The target is a ClpS core domain-containing adaptor protein from Bacteroidota, and this sequence may be one domain of it: MTNTKKNETKERKKNKDNSLANKLENNMLILHNDEVNTFEYVIDILIKVCGHNTEQAEQCAYITHYKGKCDIKKGSFEYLKVYKDDLINKGLNVTID

The starting design is a 76-residue minibinder: MIIDVEPLLERVANSESFLPEIVESELEMLKAREDIDELERELVEELLEMVENGASKKEIREKAKELLERYREERQ

The two are predicted to dock like this:
């Protein structure tokens, strides 16, 4: 019973630490649809800037077009901010949630 | 985003890793448009039939190259 009680306390602490870590690293860079850029341009930029392969970029462009938006990269805010600024400079509509 | 016939053909003709199911969906969207011209409709329908019949990616790429050439020749 002592080991079970200790394990429960350790597990509860681990879960709380994982929840905090998820909040710090669980930001999402989101591409939003626009009426200016072509599929070809968006696909090319996702590959070159975000490191998507062609299949990922095609799926993301398709989802963005039909659903309005698509998640394109996950990470900390500071990590994603670099990508966001670059993508905005290249004419894409992106946000971090 | 904007979808047009020539950029789609160019991507398929030049890509090693396109997804046939995404290309099929894009072709269906183009086929449904009222504002593409007769040439564009012909090219879209030819490629779509090939994809629907289960052609290989290599065959689809080669057809896209042929269709892109036809598109550009007739637009000059």
């Amino acid at each position: 019973m002592t080991n079970t009680k200790k394990n429960e306390t350790k597990e509860r602490k681990k879960n709380k630490d994982n929840s905090l870590a998820n909040k710090l690293e669980n930001n999402m860079l989101i591409l939003h649809n626009d009426e200016v850029n072509t599929f070809e341009y968006v696909i090319d930029i996702l590959i070159k800037v975000c490191g998507h392969n062609t299949e990922q970029a095609e799926q993301c462009a398709y989802i963005t077009h039909y659903k309005g938006k698509c998640d394109i990269k996950k990470g900390s805010f500071e990590y994603l901010k670099v990508y966001k600024d670059d993508l905005i400079n290249k004419g894409l509509n992106v946000t971090i949630d | 985003m904007i979808i047009d016939v020539e950029p789609l053909l160019e991507r398929v003709a030049n890509s090693e890793s396109f997804l046939p199911e995404i290309v099929e969906s894009e072709l269906e969207m183009l086929k449904a448009r009222e504002d593409i011209d007769e040439l564009e409709r012909e090219l879209v329908e030819e490629l779509l039939e090939m994809v629907e019949n289960g052609a290989s990616k290599k065959e689809i790429r080669e057809k896209a190259k042929e269709l892109l050439e036809r598109y550009r020749e007739e637009r000059q």

The site consists of a target loop, Asn33 to Thr38, and the helices beside it. It offers hydrophobic side chains (Phe39, Val42, Ile43), acidic ones (Glu40, Glu55, Glu58) and a cluster of polar rings (Tyr62, His65, Tyr66). The binder's N-terminal tail hydrogen bonds to the loop's backbone. Its first helix reaches target Glu40, Ile43 and Glu58, and its second lies against the rings.

All structures and outcomes here are computed, and none is confirmed by experiment. Each mutant carries one or more swaps in the binder and is compared with the best design so far, the incumbent.

## Leu8Thr

Is predicted binding enhanced by Leu8Thr? No, it is diminished. Binder Leu8, in the first helix, has no steady target contact, yet the mutant cannot be placed with confidence. The contacts don't explain this, though leucine may support the binder's own fold.

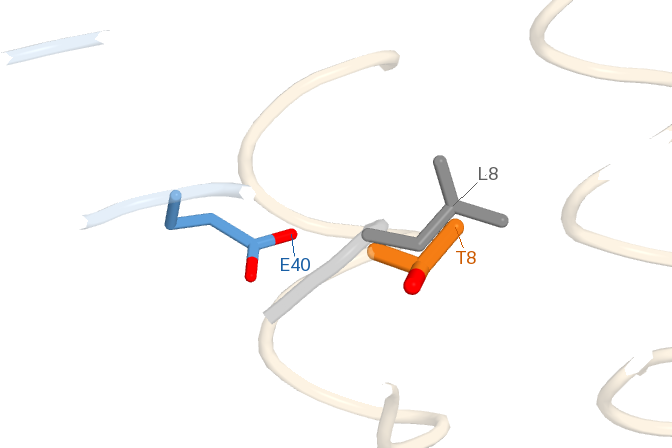
Leu8Thr near target Glu40, with the old side chain gray, the new one orange and the target's residues blue. Only one of the repeated predictions is pictured each time, with dashes for its possible hydrogen bonds; the description keeps to bonds found in a majority of the models.

## Arg11Tyr

Is Arg11Tyr predicted to make a better binder? No, a worse one. From the first helix, Arg11 rests against target Ile43 and forms a salt bridge with Glu58. The tyrosine mutant has no reliable bound arrangement, plausibly because a neutral ring cannot replace that pairing of charges.

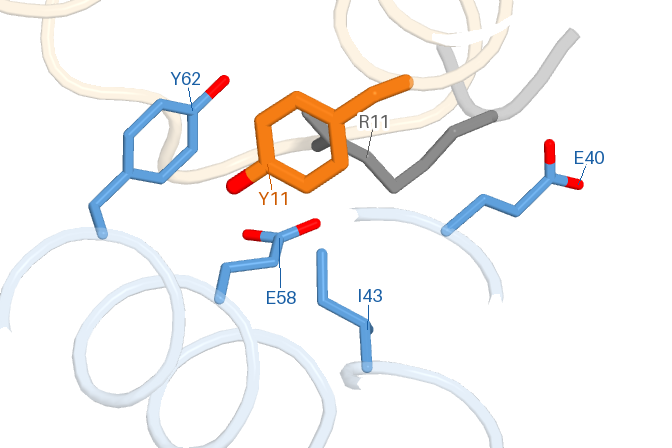
Arg11Tyr with target Glu40, Ile43, Glu58 and Tyr62.

## Ile2Tyr + Arg11Tyr + Lys57His

Does Ile2Tyr + Arg11Tyr + Lys57His leave binding unchanged? No, predicted binding goes down. In the incumbent, Ile2 lies against target Glu35 and Val36 and pairs its backbone with Asn37 and Phe39, while binder Lys57, in the fourth helix, only grazes target Glu55. The mutant's placement is uncertain. Arg11Tyr is unfavorable alone, so the other swaps cannot be judged.

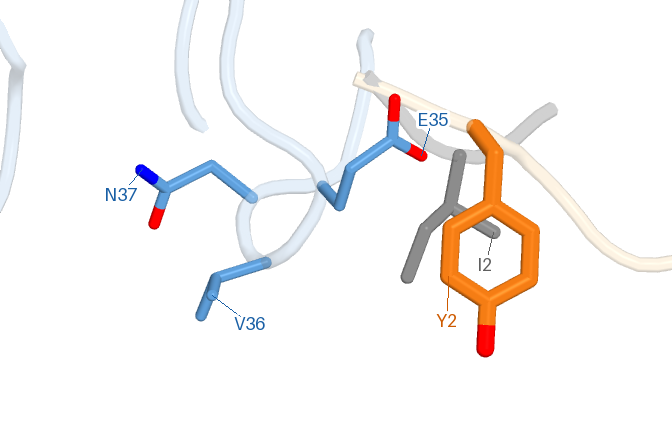
Ile2Tyr with target Glu35, Val36 and Asn37.

## Pro7Leu

Does Pro7Leu compromise binding? No, it is a predicted improvement, and this mutant becomes the incumbent. Pro7, in the binder's first helix, touches target Glu40. Leucine keeps that contact and also reaches Thr38. The added packing probably helps, and leucine is generally more at home in a helix.

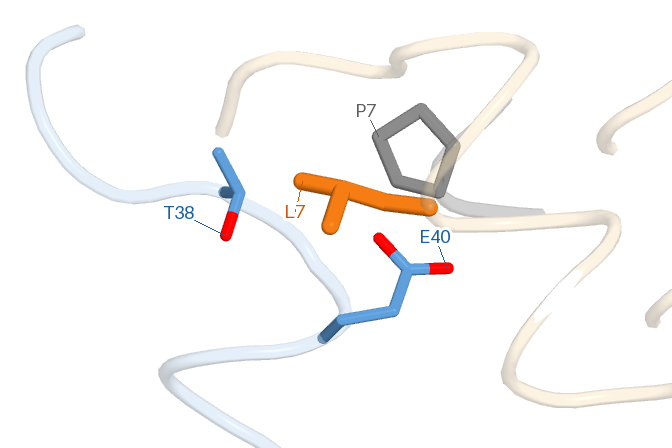
Pro7Leu with target Thr38 and Glu40.

## Ile2Lys + Leu7Glu + Arg11Tyr

Would Ile2Lys + Leu7Glu + Arg11Tyr tighten or loosen the modelled grip? Loosen it greatly. No dependable complex emerges. In the incumbent, Ile2 and Leu7 both lean on target Thr38, and Arg11 forms salt bridges with target Glu40 as well as Glu58. Charging two hydrophobic positions while removing that positive charge likely suits this surface poorly, though the effects cannot be separated.

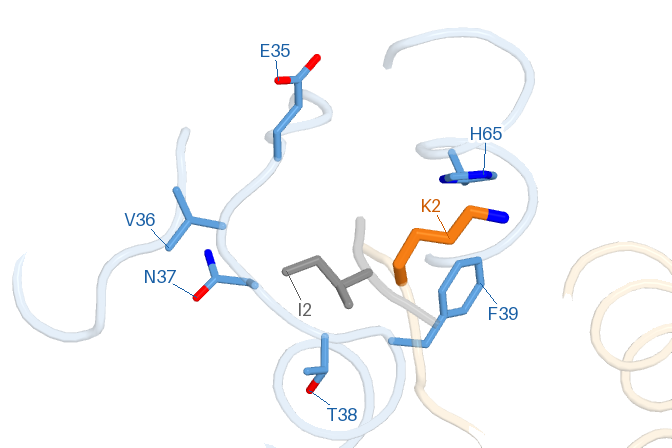
Ile2Lys laid onto the earlier design's pose, with target Glu35 to Phe39 and His65.

## Ile22Val

Does Ile22Val enhance predicted binding? Yes, and it takes over as the incumbent. Ile22, in the binder's second helix, meets target Glu58, Gln59 and Tyr62, whereas the smaller valine meets only Tyr62. Meanwhile binder Glu26 gains a contact with target Phe39. The helix may be settling differently, since the contacts at position 22 alone don't explain the gain.

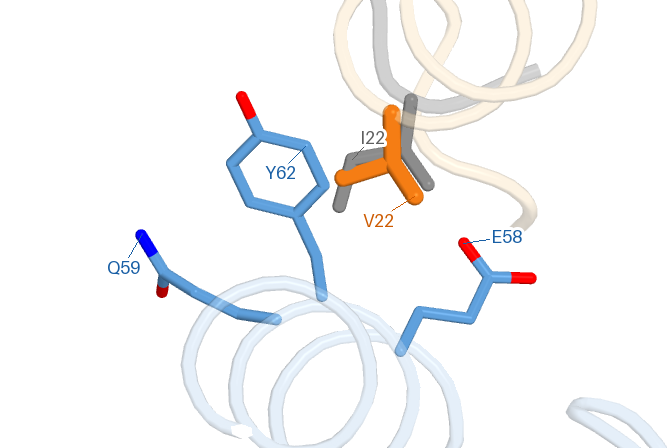
Ile22Val with target Glu58, Gln59 and Tyr62.

## Leu7Pro + Leu8Glu + Ser17Thr

Is Leu7Pro + Leu8Glu + Ser17Thr predicted to be the better binder? No, it is far worse. The swaps undo the helpful Leu7, put an acid where binder Leu8 brushes target Glu40, and alter a loop serine that hydrogen bonds to target Thr54. Lost packing and charge repulsion are both plausible, but the modelled complex is too uncertain to assign blame.

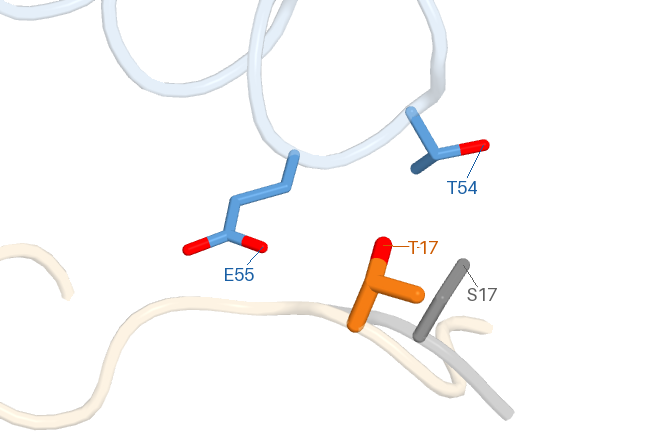
Ser17Thr with target Thr54 and Glu55.

## Val22Ile + Met29Glu + Glu34Gly

Does Val22Ile + Met29Glu + Glu34Gly leave binding unchanged? No, predicted binding rises sharply, and all three swaps pass into the new incumbent. The restored Ile22 regains target Glu58 and Gln59. Further along the second helix, Met29 simply rests on target His65, whereas Glu29 keeps that contact and hydrogen bonds to both His65 and Tyr66. Binder Ser25 also gains packing and a backbone hydrogen bond with Tyr66. Binder position 34, in a loop, has no steady contact before or after.

A carboxylate is a natural acceptor for histidine and tyrosine hydrogen bonds, so Glu29 offers an appealing explanation, but this mutant does not isolate it.

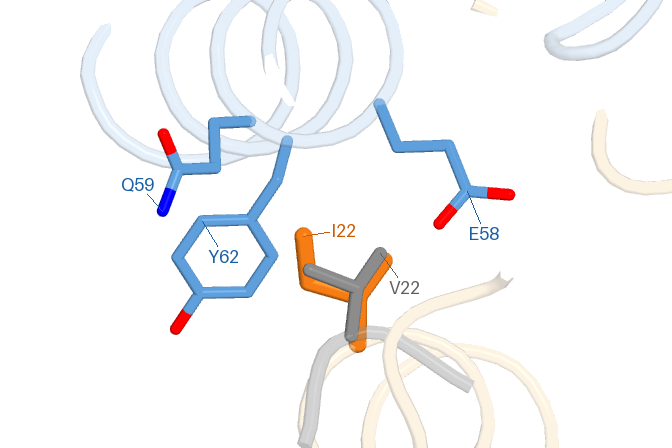
Val22Ile with target Glu58, Gln59 and Tyr62.

## Leu8Thr in a new setting

Does Leu8Thr compromise binding relative to this incumbent? Yes, the predicted loss is large. Leu8 only skims target Glu40, and threonine makes no steady contact. The main changes lie elsewhere: binder Ile2 loses its backbone hydrogen bond to target Phe39, and binder Arg11 loses its salt bridge to target Glu40 and its contact with Ile43. This suggests that Leu8 helps hold the tail and first helix in position.

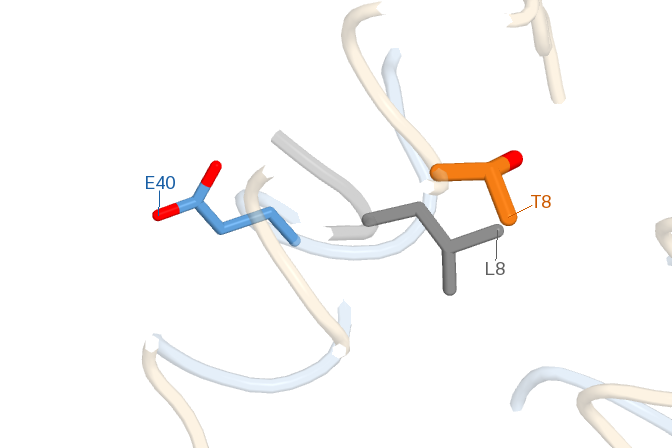
Leu8Thr with target Glu40.

## Ile2His

Would Ile2His tighten or loosen the grip? It is predicted to loosen it. Binder Ile2 covers target Glu35, Val36 and Thr38, but histidine touches only Thr38. The backbone hydrogen bond to target Asn37 survives, while the one to Phe39 goes. A flat, polar ring seems to fit this loop less well than a branched hydrocarbon.

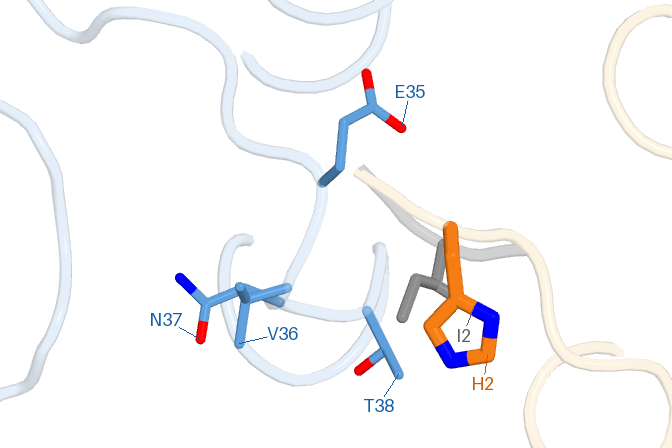
Ile2His with target Glu35, Val36, Asn37 and Thr38.

## Ile2Gly

Is predicted binding enhanced by Ile2Gly? No, it is greatly diminished. Glycine retains the backbone hydrogen bonds to target Asn37 and Phe39 but gives up all of isoleucine's packing. Backbone pairing alone appears insufficient, and a more flexible tail may also cost more to hold still.

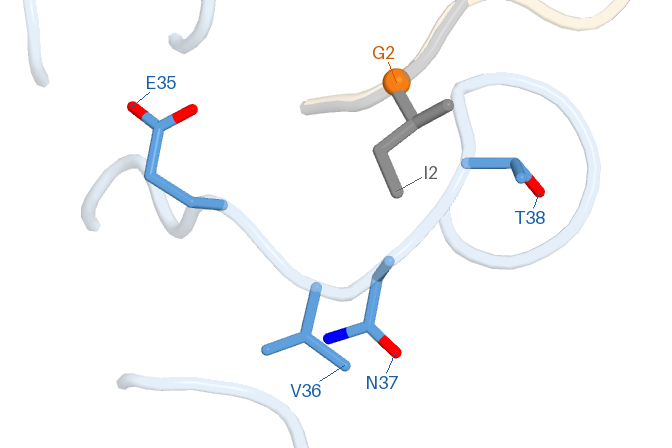
Ile2Gly with target Glu35, Val36, Asn37 and Thr38.

## Leu19Ser

Is Leu19Ser predicted to make a better binder? No, a comparable one, and the incumbent stays. Leu19, in a binder loop, touches target Glu55 and makes a backbone hydrogen bond to Glu58. Serine drops the first interaction and keeps the second, so the leucine side chain seems to add little.

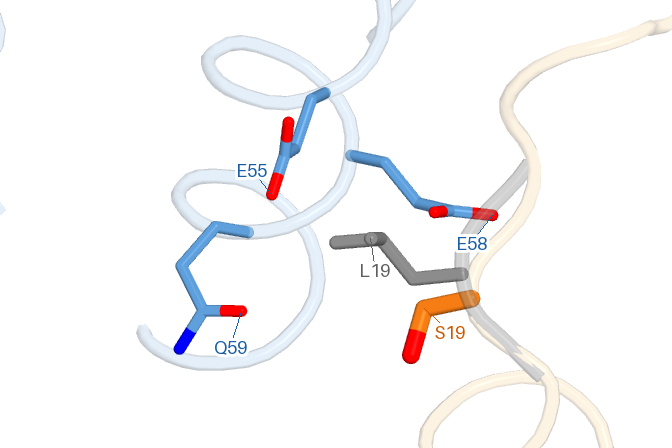
Leu19Ser with target Glu55, Glu58 and Gln59.

## Leu7Pro

Does Leu7Pro leave binding unchanged? No, predicted binding goes down. Proline still touches target Glu40 but no longer reaches Thr38. New contacts from binder Ile3 to target His65, and from binder Ile22 to target Phe39, evidently do not compensate. Leucine thus beats proline in this setting too.

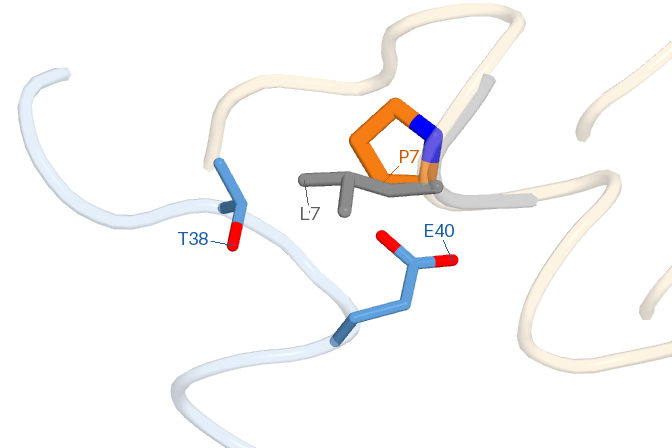
Leu7Pro with target Thr38 and Glu40.

## Met1Ser + Ile2Thr + Leu8Phe

Does Met1Ser + Ile2Thr + Leu8Phe compromise predicted binding? Yes, severely. The incumbent's Met1 nestles among target Thr38, Phe39, Val42, Ala61, Thr64 and His65, while the mutant finds no convincing fit. Serine is probably too small and polar for that pocket. However, threonine also makes position 2 less hydrophobic, and phenylalanine adds bulk at position 8, so any of them could contribute.

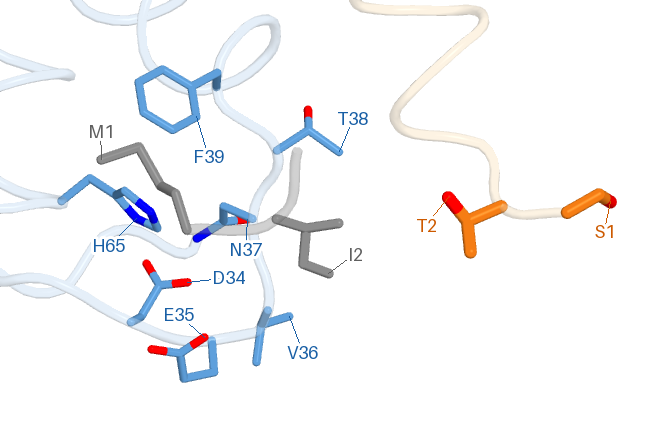
Met1Ser + Ile2Thr laid onto the earlier design's pose, with target Asp34 to Phe39 and His65.

## Leu8Ile

Would Leu8Ile tighten or loosen the modelled grip? Loosen it. Both side chains make only glancing contact with target Glu40, so the interface offers no explanation. Isoleucine, like threonine, branches next to the backbone, which may suit the binder's first helix less well.

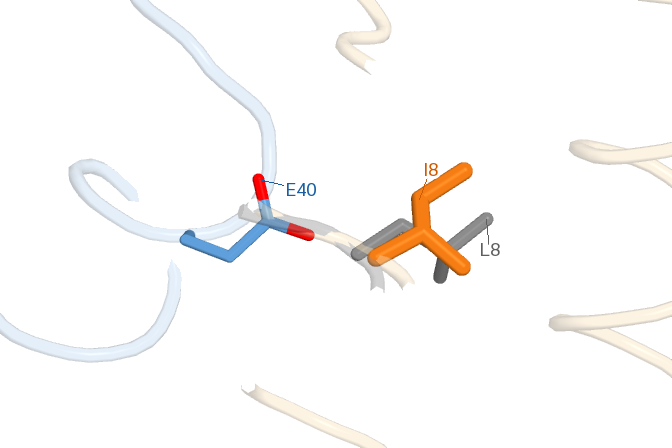
Leu8Ile with target Glu40.

## Ser17Thr + Glu26Leu + Glu74Ala

Does Ser17Thr + Glu26Leu + Glu74Ala enhance predicted binding? No, it falls steeply. Binder Ser17 sits against target Thr54, whereas threonine merely brushes Thr54, Glu55 and Glu58. Binder Glu26 rests on target Phe39, close to the like charge of Glu40. Leucine removes that repulsion but loses Phe39 and hardly reaches His65. Binder position 74, in the fourth helix, has no steady contact either way.

Elsewhere, binder Leu7 loses target Glu40, and binder Arg11 gains packing against target Glu58. The interface seems to shift, with no single swap shown to be responsible.

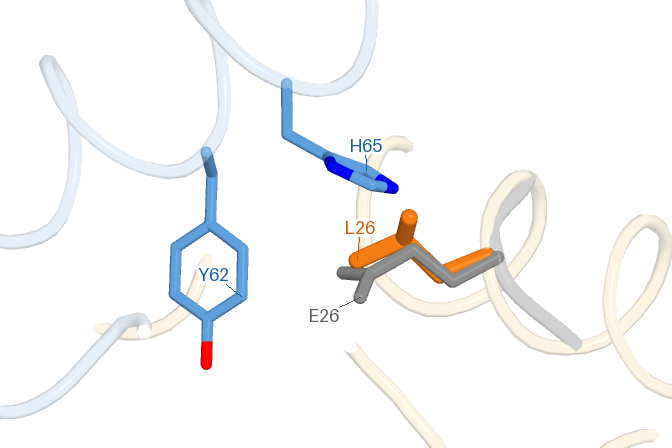
Glu26Leu with target Tyr62 and His65, the old binder laid onto the new pose.

## Leu7Tyr

Is Leu7Tyr predicted to make a better binder? No, a worse one. Tyrosine touches target Thr38 and Glu40 just as leucine does, and binder Ile3 gains target His65, so the contacts don't account for the loss. Reaching Thr38 is apparently not enough, and side-chain shape may matter too.

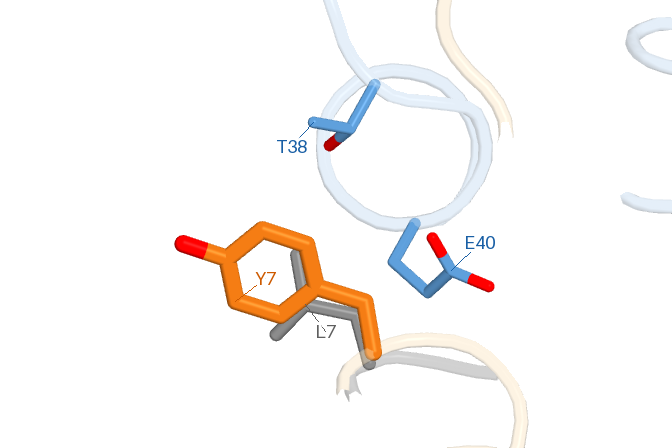
Leu7Tyr with target Thr38 and Glu40.

## Glu29His

Does Glu29His leave binding unchanged? No, predicted binding drops sharply. Binder Glu29 hydrogen bonds to target His65 and Tyr66, and with histidine there the binder has no well-defined position on the target. The ring probably cannot reproduce the carboxylate's charge and geometry. This single swap supports an important role for Glu29.

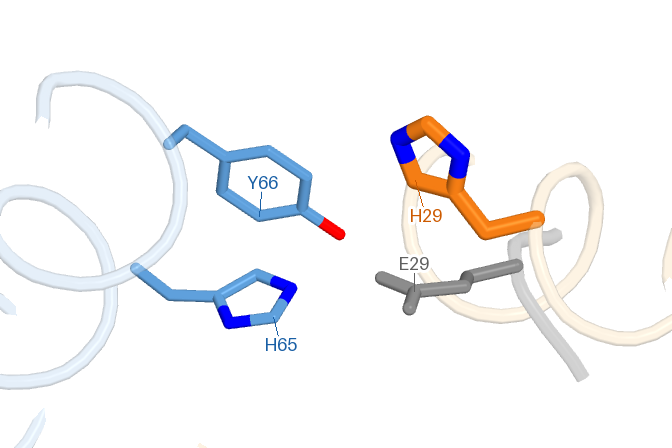
Glu29His with target His65 and Tyr66.

## What this target wants

The best design overall is the incumbent produced by Val22Ile + Met29Glu + Glu34Gly. It differs from the start by Pro7Leu + Met29Glu + Glu34Gly and is predicted to bind far better, with a confidently modelled interface.

Its sequence is: MIIDVELLLERVANSESFLPEIVESELEELKARGDIDELERELVEELLEMVENGASKKEIREKAKELLERYREERQ

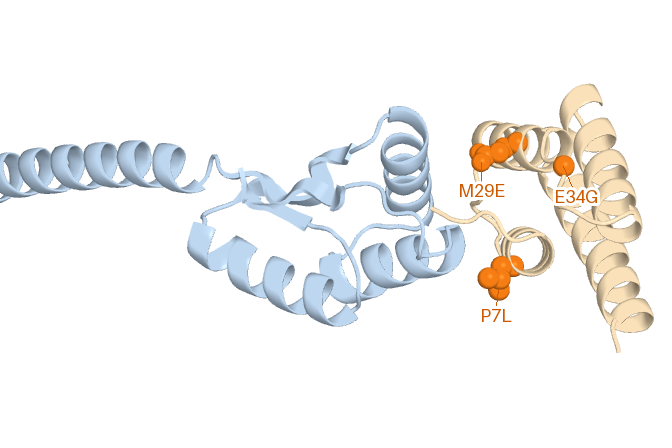
The final complex, with the target pale blue, the binder pale orange and the side chains that differ from the start as orange spheres.

The predictions favor a hydrophobic N-terminal tail, with binder Met1 in the pocket around target Phe39 and binder Ile2 supplying both packing and backbone hydrogen bonds along the target loop. Histidine and especially glycine fare worse at position 2. The case for Met1 rests mainly on its contacts, since it is never changed alone.

In the binder's first helix, they favor leucine over proline or tyrosine at position 7, and positively charged Arg11 over tyrosine opposite target Glu40 and Glu58. Binder Leu8 is preferred to threonine or isoleucine even though it scarcely meets the target, whereas Leu19 in the following loop tolerates serine. Contact alone is therefore a poor guide to which side chains can go.

In the second helix, they favor a branched hydrophobic residue at position 22 against target Tyr62, with valine ahead in one setting and isoleucine present in the best design. That design also keeps Glu26 against target Phe39. At position 29, the predictions reject histidine and favor a glutamate that can accept hydrogen bonds from target His65 and Tyr66.